Researcher: The target is a Crp/Fnr family transcriptional regulator from Vibrio.

Target sequence: MTPKQSLMDLFGLSEEFATQLLEAGEVQTIDAGEILEVQGQELENFLFVFSGLISVYRQNFDGAERFAGFIPPGFMYSESAILNQTKLYGRYHIQETMTALVLPISTVLELYENNLEFNKLTAQHLSQKLLFTSRILFISHERNSNRKVGLALDSLYRVTNKRSIPISVEDLAGMLGMSRNTVSKTLDYWELQGAITNSKARVTFNSTEPFSSITDGMVF

Starting minibinder: SRSARIREFIKEFKELLQDAEDNPDISDEEIISRAEDLEKKYAPLKDEKVDDLVFQLIGGVRQGYDRKKLLIFEYDYAEAYERELDEADN

This is the structural model for those sequences.
Amino acid sequence: MTPKQSLMDLFGLSEEFATQLLEAGEVQTIDAGEILEVQGQELENFLFVFSGLISVYRQNFDGAERFAGFIPPGFMYSESAILNQTKLYGRYHIQETMTALVLPISTVLELYENNLEFNKLTAQHLSQKLLFTSRILFISHERNSNRKVGLALDSLYRVTNKRSIPISVEDLAGMLGMSRNTVSKTLDYWELQGAITNSKARVTFNSTEPFSSITDGMVF
Amino acid sequence: SRSARIREFIKEFKELLQDAEDNPDISDEEIISRAEDLEKKYAPLKDEKVDDLVFQLIGGVRQGYDRKKLLIFEYDYAEAYERELDEADN
């Protein structure tokens, strides 16, 4: 699929705006295994992700980086830091080779000020990210560790629609504020239940409804 | 001919995706049923990417993913795998 077709089909943009974006930016490929550091507001790049998978790690008050989620194709990144002029620190781990349109920050700020189509897209994506973050917040209050990890994995499955995701015990522990030992035991539990296979910092879902036993009635 | 059988799967899988794109009235249940038929036919390959394609189509439909976006993702995945096979054969 061409970059223009990707902007139109994955992001729902008009052909005219897709053409404008391609003239203003550059399509780049970043190989799996690369790690990109986020160093505050001085990000030089803003991404329209066409393909690949990115793991996001954010720095907390204590300086530790914690897994924050995935960026799948059809998403922009990192609009919240740019638009709020907020210094965020962390890393992007390129888990699957990524193809993206890369825009200069100055171009993004001009679009934010002047382009309705860009603003609608940004609002839609921020709304989706807010729903995910809210879900993780609610999950973090679960008292049962098996439910907490199961619901988190279900949320990550729904965001990515992948049979297998690159997530470690450390990633889940950081995301959920749990000890690695407790996460490891809960992954063993879900593996024993047949919901997942956990191996080599990778979780594979063994059915398309792997957590139906605990998600009945949930809307998210 | 493991490669040849994978290419047969890719052809049939792309045909399913194209049919679903061309005929919006095809039900979610029909898409799932046809994907399950492909799953059964090609299960002996035990190929991770074949399994990924089938799983992700069925799961995406069940989760209520936007059909157009889902079909595009699956088609691109299938094309990438086909190119990978082409490079390996050359």

Modeller: Every structure here, and every gain, loss or unchanged result, is computed rather than measured.

Researcher: The first binder mutant combines F55L, I58Y and Y65M. Phe55 rests against the target's Tyr157, Arg163, Phe205, Ser207 and Thr208, and Ile58 against Thr208. Tyr65 touches target Asn161 and hydrogen-bonds to the backbone of Arg158 and Val159. What happens?

Modeller: It is far inferior by the score, so the start remains the reference. No reliable bound arrangement emerges, and the three mutations' effects cannot be separated.

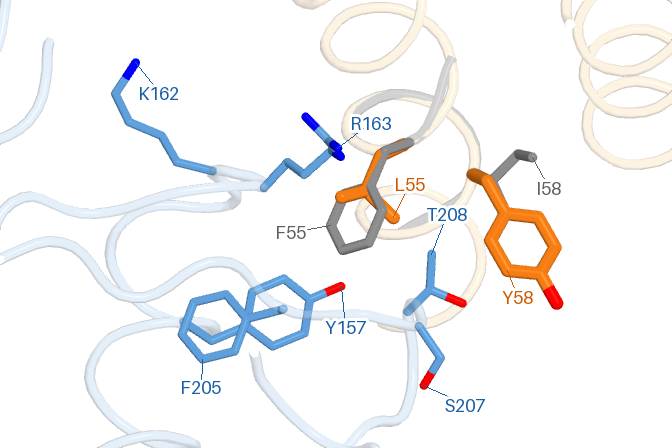
F55L and I58Y overlaid on the reference pose near target Tyr157, Arg163, Phe205 and Thr208, with old side chains gray, new ones orange and target residues blue. In every panel, a dashed line is a polar contact in that particular model; the text goes by what most predictions agree on, which may be fewer bonds.

Researcher: What about F55Y alone, in the ring that lies against target Tyr157 and Phe205?

Modeller: It underperforms badly in silico and cannot be placed with confidence. Tyrosine adds only a hydroxyl, so the site may lack room or a partner for that group.

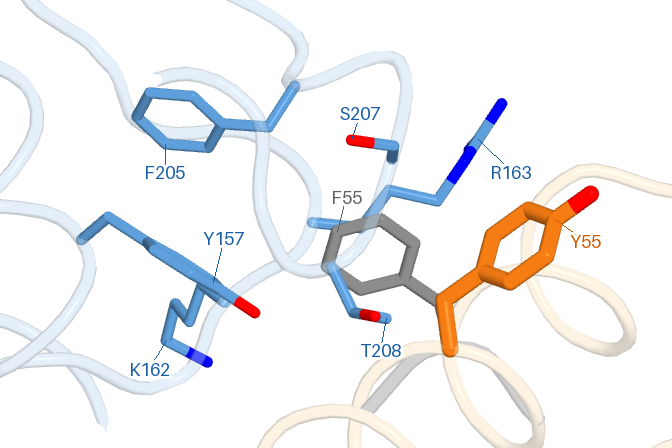
F55Y overlaid on the reference pose among target Tyr157, Arg163, Phe205 and Thr208.

Researcher: And I58F, K68E and D76E? Ile58 touches target Thr208, Lys68 forms a salt bridge with target Asp9, and Asp76 grazes target Met1.

Modeller: Together they are predicted to be very damaging, leaving no dependable pose. Glu68 might repel Asp9, though no mutant isolates that change.

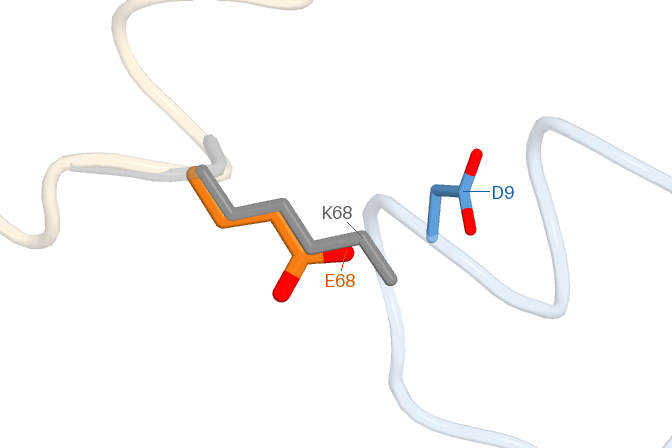
K68E overlaid on the reference pose beside target Asp9.

Researcher: Binder Ile72 sits against the target's Met1, Asp9 and Leu10. How does I72A fare?

Modeller: It is predicted to bind more tightly and becomes the reference. Alanine reaches the same residues, while binder Asp52 gains packing against target Arg163 and binder Phe73 leaves Leu10. A smaller side chain may let the helix settle more comfortably.

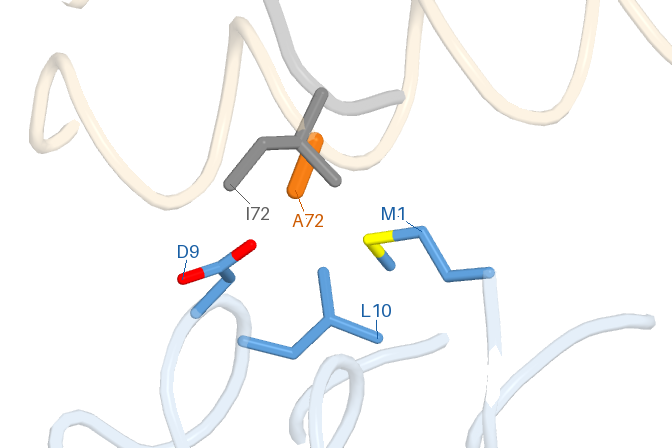
I72A beside target Met1, Asp9 and Leu10.

Researcher: Take R62K, Q63F and K69Q. Arg62 hydrogen-bonds to target Thr208, Gln63 bonds to target Asn161 while touching Tyr157 and Arg158, and Lys69 meets target Leu10.

Modeller: This mutant is inferior by the score. Lys62 keeps its bond and adds a salt bridge to target Glu209, Phe63 loses the Asn161 bond, and Gln69 moves to target Gly12. The binder shifts, drawing Phe55 off target Tyr157 and Phe205. Those losses may outweigh the new salt bridge.

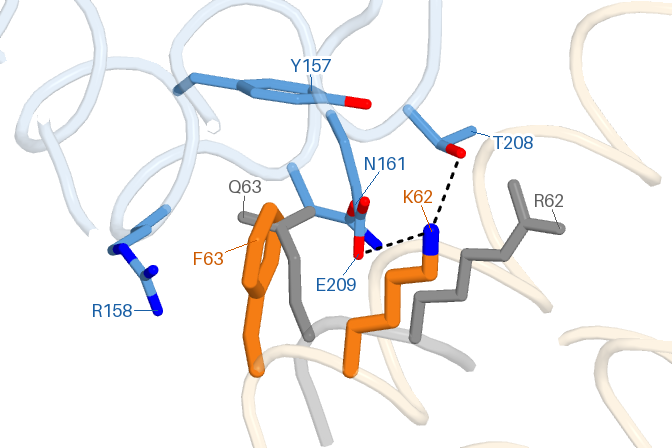
Q63F and R62K with target Tyr157, Arg158, Asn161, Thr208 and Glu209.

Researcher: What of D51E, Q56M and A72V? Asp51 skims target Arg163, and Ala72 meets target Met1, Asp9 and Leu10. Gln56 touches target Lys162, hydrogen-bonds to Arg163's backbone and uses its own backbone to bond to Asn161.

Modeller: They are predicted to destabilize the complex greatly, and the binder's placement becomes uncertain. Methionine lacks glutamine's polar amide and valine adds bulk, but either cause is conjecture.

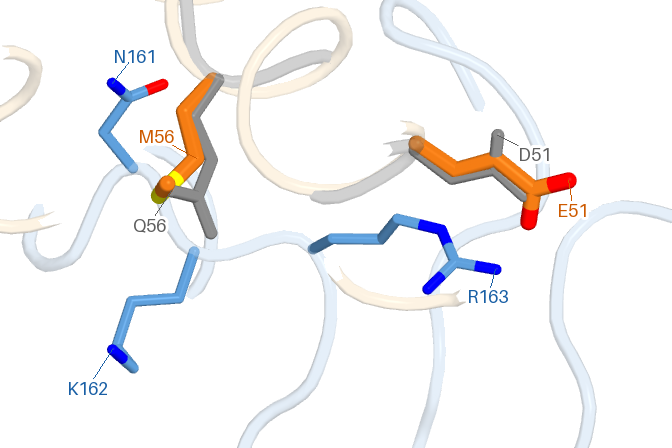
Q56M and D51E overlaid on the reference pose near target Asn161, Lys162 and Arg163.

Researcher: How about G60T, Q63H and K68N? Gly60's backbone and Gln63 both hydrogen-bond to target Asn161, and Lys68 pairs with target Asp9 in the starting design.

Modeller: The combination underperforms severely in silico, without a trustworthy pose. Threonine could crowd Asn161 where glycine leaves space, although the other mutations may contribute.

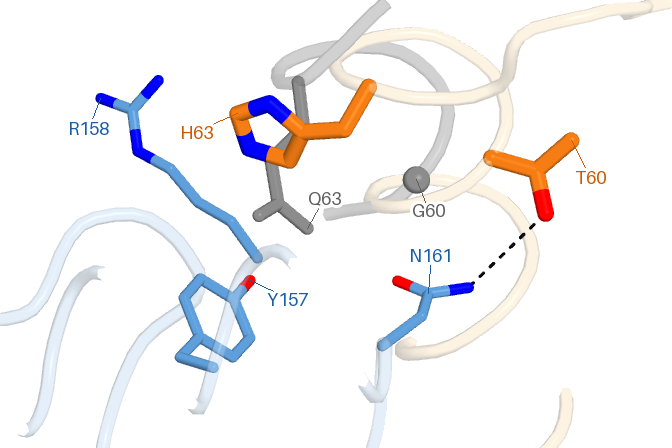
Q63H and G60T near target Tyr157, Arg158 and Asn161.

Researcher: Binder Asp76 now touches target Met1 and hydrogen-bonds to its backbone. What does D76N do?

Modeller: It is predicted to bind far more tightly, and joins I72A in the reference. Asn76 keeps the Met1 bond and adds others to target Ser6 and the Phe50 backbone. The likely reason is that asparagine, though similar in size, can donate hydrogen bonds, whereas charged aspartate only accepts them. Elsewhere, binder Ile58 leaves target Thr208, and the backbones of Gln56 and Gly60 release target Asn161.

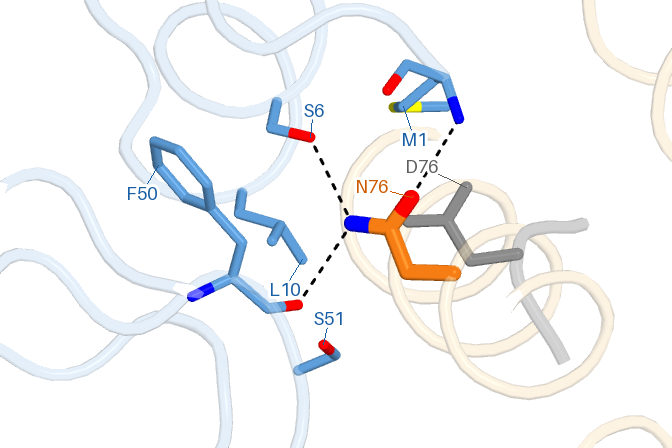
D76N among target Met1, Ser6, Leu10, Phe50 and Ser51.

Researcher: Consider E21Y, D51I and F73M. Glu21 lies near the similarly charged target Asp9, Asp51 hardly reaches target Arg163, and Phe73 contacts target Pro73, Asn161 and Lys162.

Modeller: The set outperforms the reference in silico, and all three are carried forward. Tyr21 hydrogen-bonds to target Gln5 and Asp9, Ile51 leans on Arg163, and Met73 lies against target Leu10. The backbone bonds to Asn161 return. Relieving charge repulsion plausibly helps, but no single mutation can take the credit.

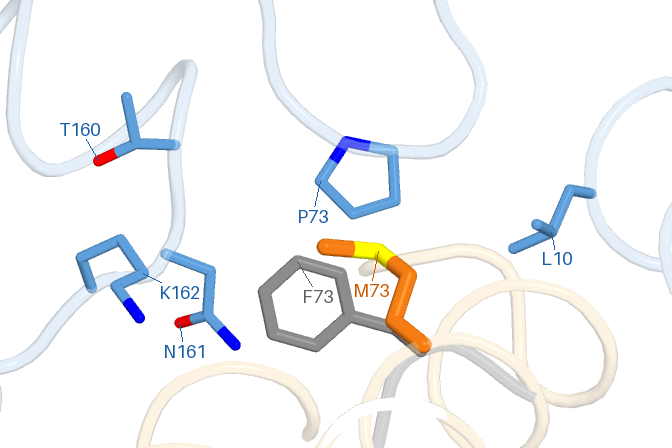
F73M with target Leu10, Pro73, Asn161 and Lys162.

Researcher: And F55W, where phenylalanine still contacts target Tyr157, Arg163, Phe205, Ser207 and Thr208?

Modeller: This mutant is predicted to bind more weakly. Tryptophan picks up target Asn206 but loses Tyr157 and Phe205, suggesting that the larger ring cannot seat itself against those aromatic residues.

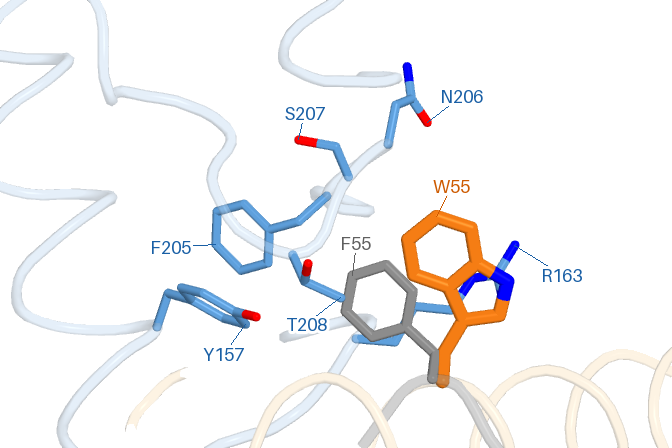
F55W among target Tyr157, Arg163, Phe205, Asn206, Ser207 and Thr208.

Researcher: Suppose F55L at that site comes with R62A and L70F. Arg62 bonds to target Thr208, and Leu70 just brushes target Asn161.

Modeller: By the score, that is far inferior. Leu55 retains only target Arg163, Ala62 has no lasting contact, and Phe70 stays marginal. Binder Gln56 and Gly60 also lose their backbone bonds to Asn161. Removing both the ring and the Thr208 bond probably loosens this helix.

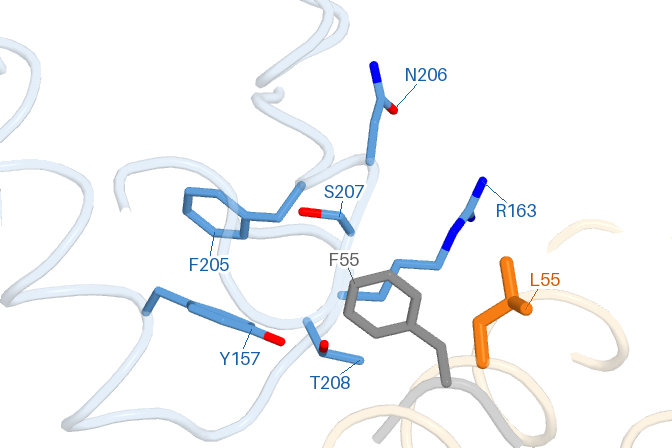
F55L near target Tyr157, Arg163, Phe205 and Thr208.

Researcher: What if only R62P changes the arginine that bonds to target Thr208?

Modeller: It is predicted to destabilize the complex severely. Pro62 touches target Asn161 instead, the Gln56 and Gly60 backbone bonds disappear, and binder Gln63 stops packing against target Tyr157. Both mutants lacking the Thr208 bond share these losses, so it may steady the helix, which proline could also distort.

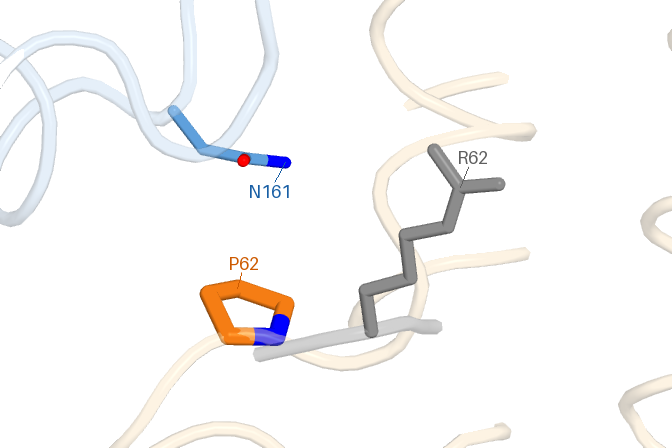
R62P beside target Asn161, with the reference binder overlaid on the new pose.

Researcher: Binder Ala72 currently touches target Met1 and Leu10. How does A72K compare?

Modeller: It underperforms in silico. Lysine reaches target Gln5, Ser6, Asp9 and Leu10 without forming a salt bridge, and binder Tyr75 loses Met1. As with isoleucine, the extra bulk seems a poor fit.

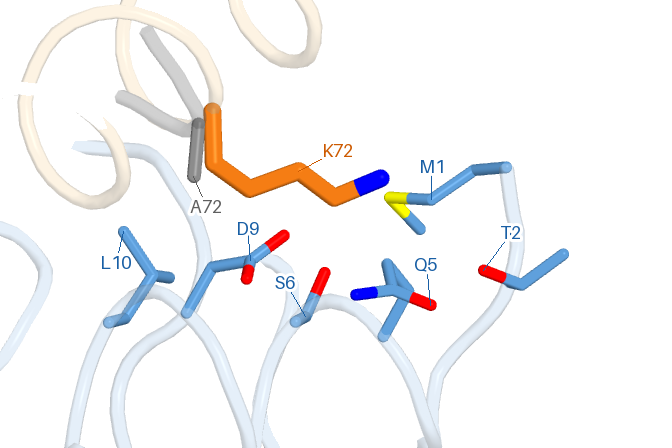
A72K among target Met1, Gln5, Ser6, Asp9 and Leu10.

Researcher: And Q56D, in the glutamine lying along target Asn161, Lys162 and Arg163?

Modeller: It is predicted to be tolerated, with little change, and the reference keeps glutamine. Aspartate preserves the hydrogen bonds and the Lys162 contact, which may explain why losing some nearby packing matters little.

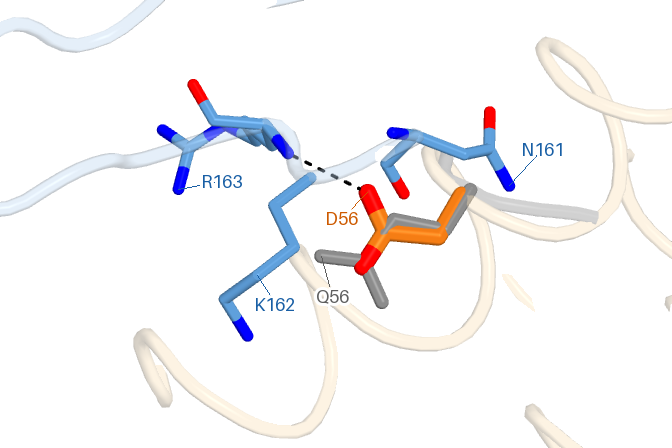
Q56D beside target Asn161, Lys162 and Arg163.

Researcher: Binder Ile51 rests on target Arg163. What follows from I51A?

Modeller: The two are about level by the score, so isoleucine stays. Alanine scarcely reaches Arg163, implying that this packing contributes little.

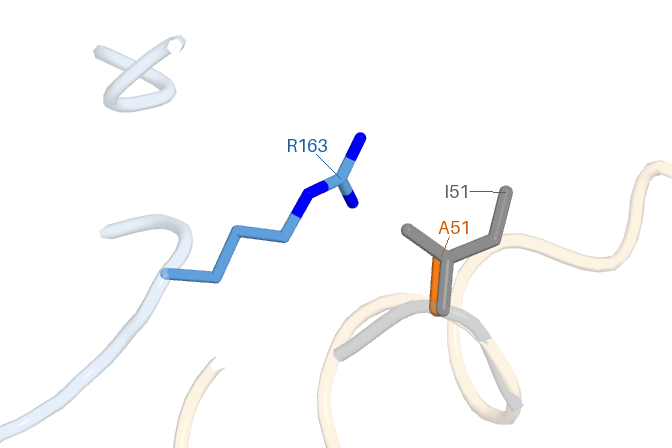
I51A beside target Arg163.

Researcher: Which design ranks highest overall?

Modeller: The one carrying E21Y, D51I, I72A, F73M and D76N, which is far superior to the start by the score and has a confidently predicted interface.

Its sequence: SRSARIREFIKEFKELLQDAYDNPDISDEEIISRAEDLEKKYAPLKDEKVIDLVFQLIGGVRQGYDRKKLLAMEYNYAEAYERELDEADN

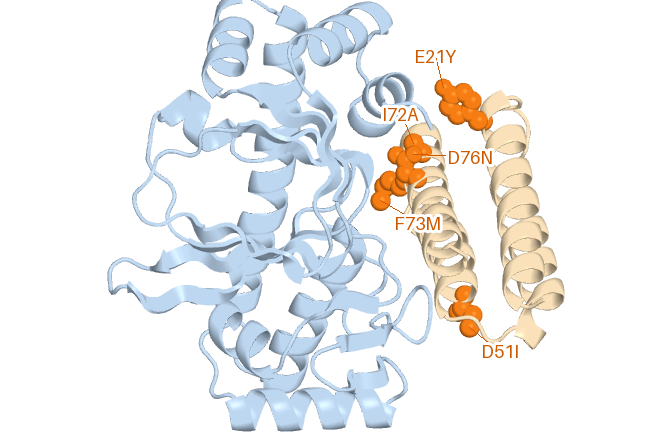
The whole final complex, with the target pale blue, the binder pale orange and side chains that differ from the start as orange spheres.

Researcher: What does this target want from a binder?

Modeller: Along one binder helix, the predictions favor phenylalanine at 55 against target Tyr157 and Phe205, supported by hydrogen bonds from Arg62 to target Thr208 and from Gln56, Gly60 and Gln63 to target Asn161. Aspartate also serves at 56, and alanine at 51. Binder Glu48 and Asp52 pair with target Arg163, and Tyr65 in the adjoining loop bonds to the target backbone, though none of these three is tested alone.

On the next helix, they favor a small residue at 72 and a neutral amide at 76 that can bond to target Ser6 and Phe50. Binder Tyr21 facing target Asp9 and Met73 facing target Leu10 are favored as part of a group.

They argue against tyrosine or tryptophan at 55, proline at 62 and bulky side chains at 72. Leucine at 55 and acidic residues near target Asp9 also look unfavorable, but that evidence comes only from combined mutations.